Side-chain changes in a minibinder against the metallopeptidase ImmA

The starting design was a 65-residue minibinder with three helices, and it could not be placed with confidence on its target, the metallopeptidase ImmA. None of these binders was made or tested; all structures and binding effects were predicted.

Target sequence: MDINKKVNSLVRKYQTRNPFEMIQGMNVILVSYHLIGVRGFYQYYQRNNIIYIDENLSDHEKYFVCAHELGHMFLHKKANAIFMDTRTHFTTSKYETEANEFAVRLLLSDELIEEHKGYTLEQMSRITGYDKKLIELRLK

Starting binder: QYVDNPENIKKVSPEDMERAFREAGEAAIKVMEEKGVPNLSPEDRREVGEAFIKEFRKMLNEALQ

This is the structural model for those sequences.
Amino acid sequence: MDINKKVNSLVRKYQTRNPFEMIQGMNVILVSYHLIGVRGFYQYYQRNNIIYIDENLSDHEKYFVCAHELGHMFLHKKANAIFMDTRTHFTTSKYETEANEFAVRLLLSDELIEEHKGYTLEQMSRITGYDKKLIELRLK
Amino acid sequence: QYVDNPENIKKVSPEDMERAFREAGEAAIKVMEEKGVPNLSPEDRREVGEAFIKEFRKMLNEALQ
Repeated sequence: MDINKKVNSLVRKYQTRNPFEMIQGMNVILVSYHLIGVRGFYQYYQRNNIIYIDENLSDHEKYFVCAHELGHMFLHKKANAIFMDTRTHFTTSKYETEANEFAVRLLLSDELIEEHKGYTLEQMSRITGYDKKLIELRLK
Repeated sequence: QYVDNPENIKKVSPEDMERAFREAGEAAIKVMEEKGVPNLSPEDRREVGEAFIKEFRKMLNEALQ
């Protein structure tokens, strides 16, 4: 799957890069609750897509987590697995890397990248609020 | 409880973490079935999340004993 093509198609269809606005046009149940040990996760159940987000995250982090879980919905639904973003034991996997790429391509438009042409990874990280690994992933 | 200390969470094996997540997901699914998916109210969604977290914490505490 070409993640860039998928993201561009979705942005065109829903006319937004805001993942919370995008899911309003979809069959998605958003569950905001106090999560311990995880920032969010995605699950598919009885033809419903369910995204869980830790209610205690900052707004900036909630945007990323929502976009990341939406990535699992579009890229990994047929794997029929529950995916989670934790700070404890999960190593980066192909599935998590793909969901991260989906998220950063959704949230960081080509226009934004071009407007900051010539910025270092550190400069881009500071202005976007995303760590350098995510910026690197976006720029590939 | 052991799970209230973030340093203890770091000690949970990847296998135990995956099992905890899976069992917590099943607990959340049971609540969804009782409430009648897809017509979950905001309070029902809170109960789903509560069921997930309750089971997740239970599984992690058991793994840390």

Each mutant was built from and compared with the parent sequence, meaning the best design up to that point. Mutations always refer to the binder.

1. R57E left the binder's predicted affinity about the same. Reversing this charge in helix 3 did not give the binder a reliable position on the target, so there were no contacts to compare. R57 stayed.

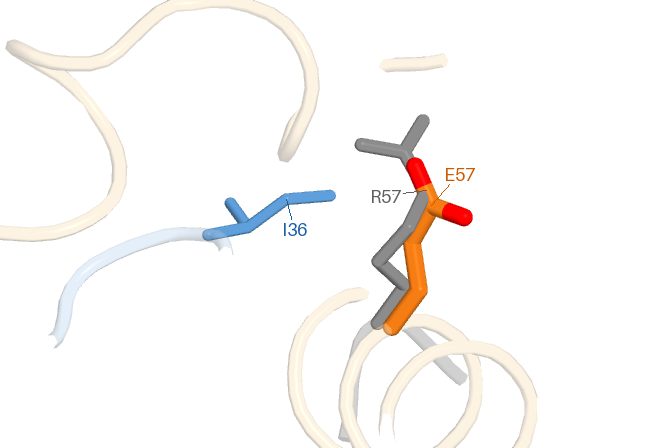
R57E near target I36, with the old side chain gray, the new one orange and the target residue blue. In every panel, a dashed line is a polar contact in that particular model; the text counts only contacts that most of the models share.

2. Taken alone, I53S was predicted to bind far more tightly than the parent sequence. The binder now took a definite position, with its S53, in helix 3, against target Y33 and hydrogen-bonded to the backbone of target H34. Isoleucine's side chain cannot make that bond, so the hydroxyl plausibly helped anchor the helix. I53S was carried forward.

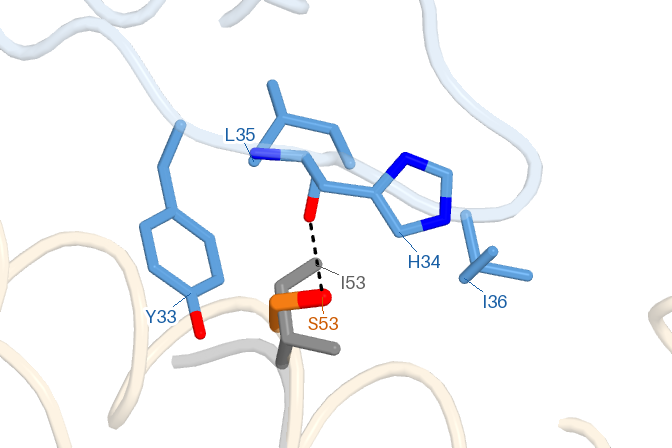
I53S with target Y33, H34, L35 and I36.

3. I29E made the modelled binder stickier toward the target. In helix 2, isoleucine had rested against target Q43 and Y45. Glutamate kept the Y45 contact and hydrogen-bonded to Q43, which apparently outweighed the loss of packing between binder E33 and target Y45. I29E joined the parent sequence.

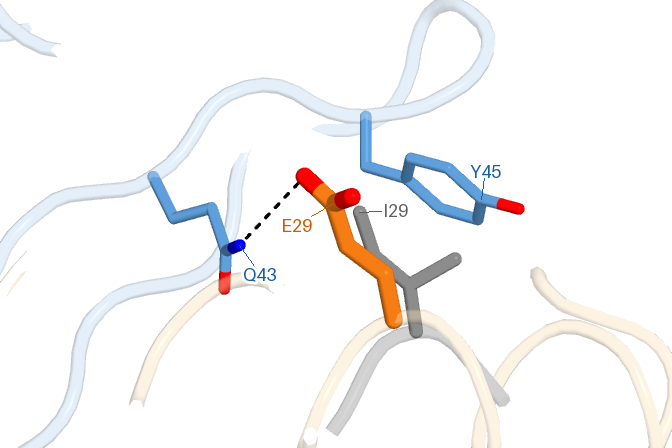
I29E with target Q43 and Y45.

4. V3A+F21Y+E29R rendered the binder far less potent in predicted binding. Loop position 3 grazed target I36 either way. In helix 2, tyrosine at 21 kept phenylalanine's contact with target F41 but lost V38, while arginine at 29 kept target Y45 but lost the bond to Q43. Binder R46 also lost its hydrogen bond to the target S32 backbone. No single mutation could be blamed, and none was kept.

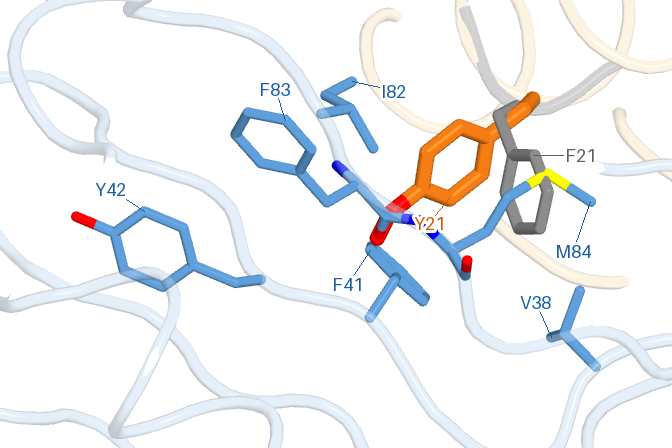
F21Y with target V38, F41, Y42, I82, F83 and M84.

5. Against the parent sequence, E33F was computed to be far worse. Glutamate in helix 2 had only brushed target Y45, yet with phenylalanine the binder could no longer be placed reliably. So light a contact did not explain so large a loss.

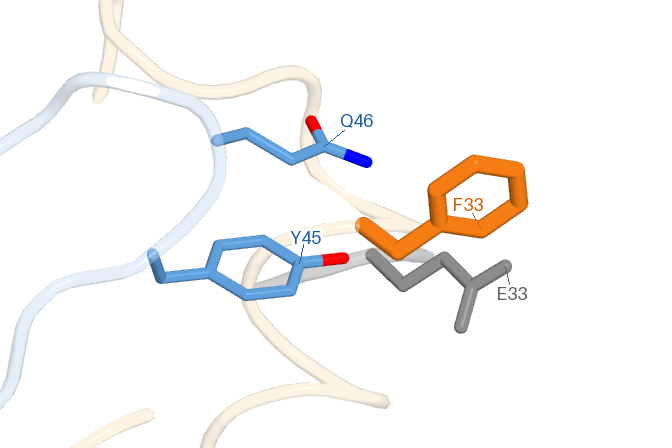
E33F with target Y45 and Q46.

6. L40Y sharply decreased the binder's predicted affinity. This leucine, in the loop between helices 2 and 3, had lain against target I29, and the mutant had no dependable binding position. A larger, rigid ring may not have fitted where leucine did.

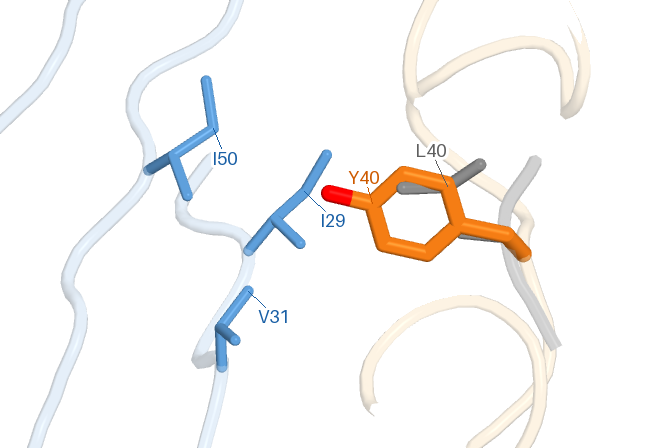
L40Y laid onto the earlier design's pose, with target I29, V31 and I50.

7. E29N+V37H+G49M was expected to bind far less tightly than the parent sequence. Binder E29 had bonded to target Q43 and touched Y45, loop residue V37 had met target Y45 and N48, and G49 in helix 3 had skimmed target V31, Y33 and L35. The mutant's placement was uncertain. Shorter reach at 29 or added bulk at 37 or 49 could each have contributed.

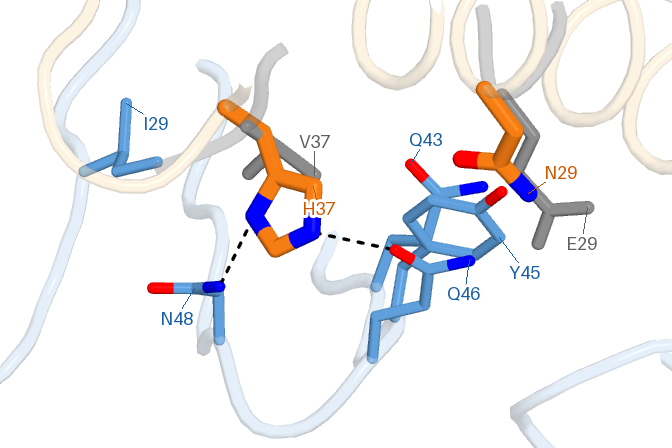
E29N and V37H with target I29, Q43, Y45, Q46 and N48.

8. F21I made the modelled binder about as sticky as before. Isoleucine held on to target F41 but gave up V38, suggesting that position 21 did not need an aromatic ring. The parent sequence kept F21.

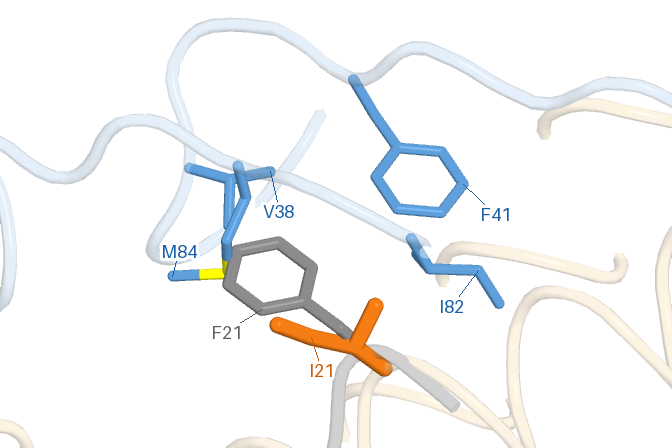
F21I with target V38, F41, I82 and M84.

9. R22F+G49P+L60Y left the binder far less potent in predicted binding. Binder R22, in helix 2, had made no lasting contact, while in helix 3, G49 had grazed target V31, Y33 and L35, and L60 target G37. No reliable arrangement emerged for the mutant. Proline lacks the backbone NH that a helix relies on and was a natural suspect, but it was not tried alone.

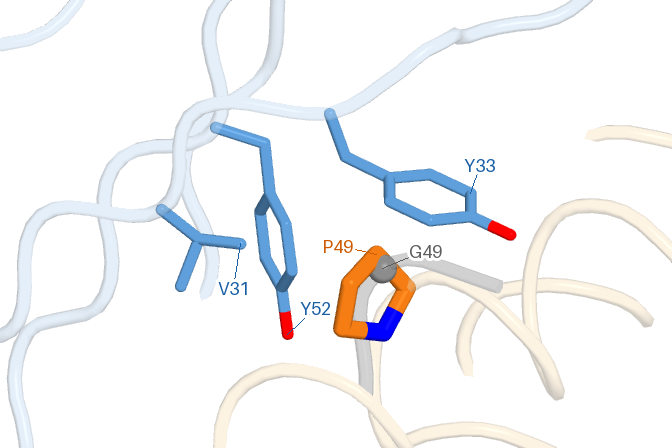
G49P with target V31, Y33 and Y52.

10. Compared with the parent sequence, R22K came out far worse in the prediction. Neither residue touched the target steadily, and both carried a positive charge. Nevertheless, the binder shifted and its R46 lost the bond to the target S32 backbone. The contacts at 22 did not explain why.

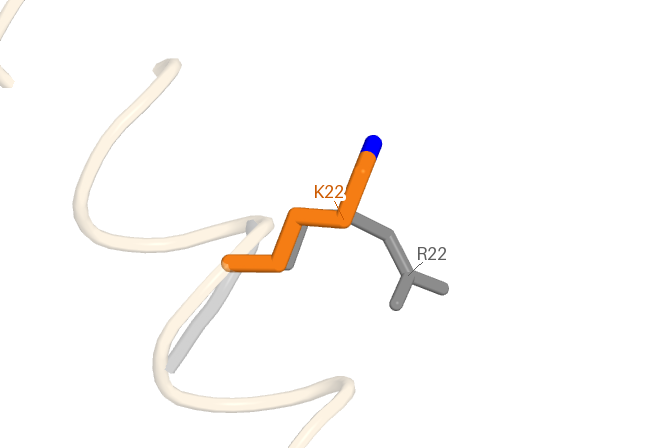
R22K with the old binder laid onto the new pose and no target residue close enough to draw.

11. R45M greatly decreased predicted affinity. Both arginine and methionine rested on target I29 from helix 3, but neighbouring binder R46 again lost its bond to target S32. That indirect loss may have mattered more than the contact preserved at the mutated site.

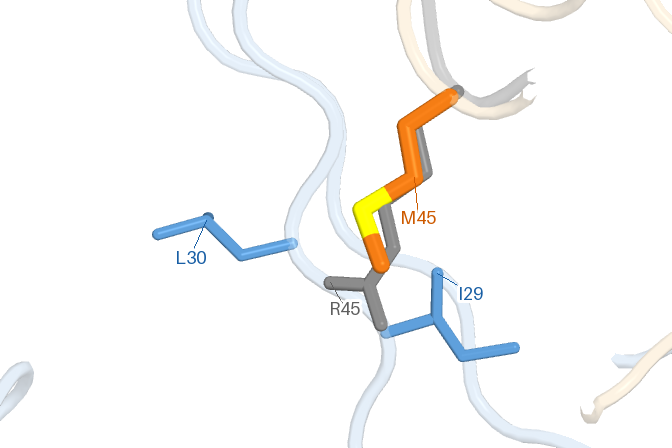
R45M with target I29 and L30.

12. On its own, E33Y was predicted to bind far less tightly than the parent sequence. Glutamate's light touch on target Y45 gave way to a binder with no trustworthy placement. Together with E33F, this suggested that binder position 33 tolerated aromatic rings poorly, with or without a hydroxyl.

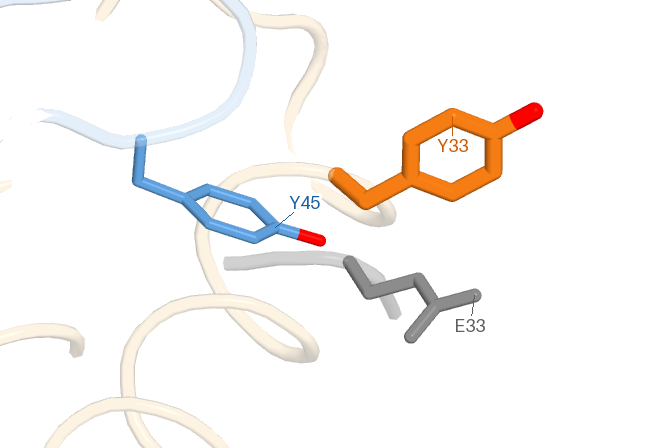
E33Y with target Y45.

13. P14V+F21W+R57D made the modelled binder less sticky. Position 14, in helix 2, had no steady contact either way, and position 57 stayed against target I36. Tryptophan at 21 kept target F41, lost V38 and reached I82 and F83, and the binder shifted. The large ring may have forced that move, although its effect was not isolated. The parent sequence was retained.

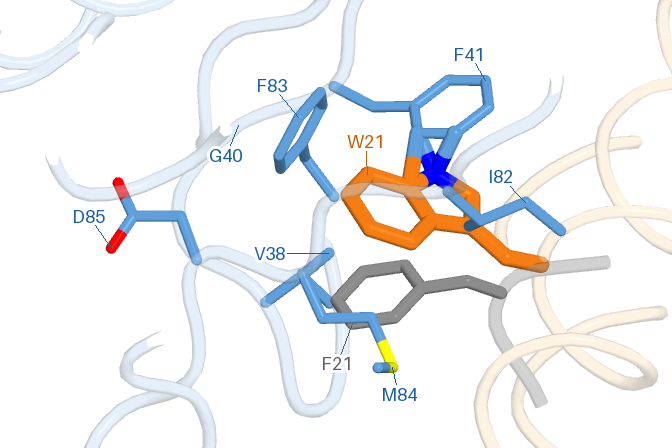
F21W with nearby target residues, including V38, F41, I82 and F83.

14. F21L rendered the binder more potent in predicted binding. Where phenylalanine had met target V38 and F41, leucine met only F41. Isoleucine had done the same without a gain, so contacts alone did not explain the result. Leucine's different branching or stronger preference for helices may have helped. F21L was carried forward.

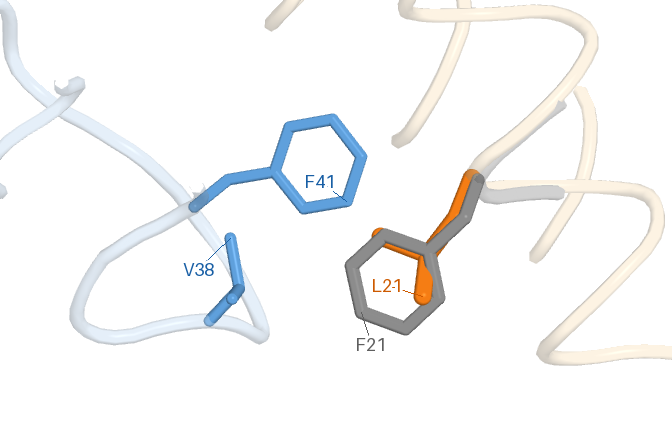
F21L with target V38 and F41.

15. Set against the new parent sequence, E29W was computed to be worse. Tryptophan spread over target Y45, Q46 and N48 but gave up the hydrogen bond to Q43. Although binder V48 gained contact with target V31, target Y45 lost its packing with binder M32 and V37 and the hydrogen bond that binder E33 had by then formed. The ring seemed to displace more useful interactions than it supplied, and E29 stayed.

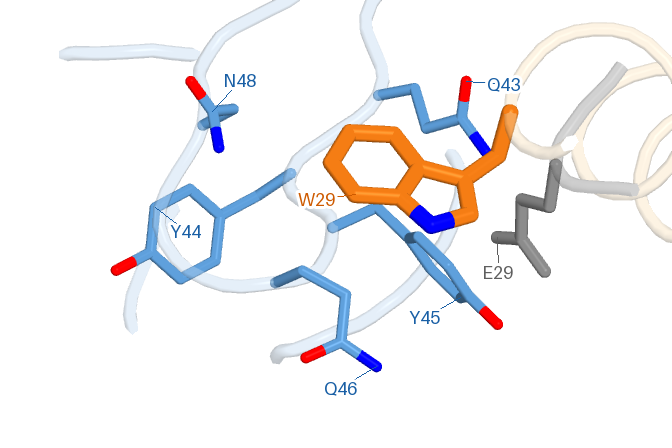
E29W with target Q43, Y44, Y45, Q46 and N48.

16. E15D+S53T+F56A increased the binder's predicted affinity. Position 15, in helix 2, made no steady contact before or after. Threonine at 53 preserved serine's contact with target Y33 and bond to the H34 backbone, and added packing against H34 and I36. Alanine at 56, in helix 3, surrendered phenylalanine's contacts with target I36, G37 and V38. Meanwhile, binder L21 gained target V38 and binder I9 lost target G37. Threonine's extra methyl and the room freed at 56 may have allowed a closer fit, but the credit could not be divided. All three mutations were kept.

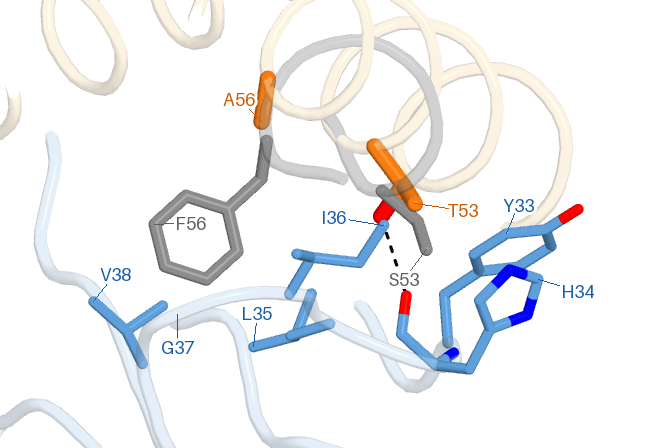
S53T and F56A with target Y33, H34, L35, I36, G37 and V38.

That last mutant was the best design overall. It differed from the start by E15D+F21L+I29E+I53T+F56A, had a confidently modelled interface and was predicted to bind far better.

Final binder: QYVDNPENIKKVSPDDMERALREAGEAAEKVMEEKGVPNLSPEDRREVGEAFTKEARKMLNEALQ

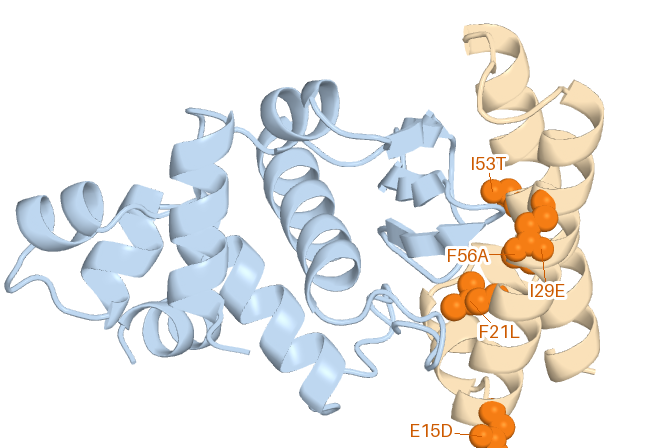
The whole final complex, with the target pale blue, the binder pale orange and side chains that differ from the start as orange spheres.

The predictions favored an interface carried mainly by binder helices 2 and 3 and the loop between them. They preferred a small hydroxyl-bearing side chain at binder position 53 for the target H34 backbone, glutamate at 29 for target Q43 and Y45, and leucine at 21 against target V38 and F41. Around these, binder M32, E33 and V37 gathered on target Y45, binder L40 and R45 covered target I29, and binder F52, never varied, met target L35, F41 and Y52. Binder R46 formed a salt bridge with target E55 and a hydrogen bond to the target S32 backbone, a bond whose loss repeatedly accompanied large predicted declines.

The predictions disfavored aromatic rings at binder positions 33 and 40, tryptophan at 29, and even the mild-looking R22K and R45M. Replacing G49 or enlarging the ring at 21 also fared poorly, though only in combined mutants. Overall, they favored well-placed hydrogen bonds and moderately sized nonpolar side chains over added bulk.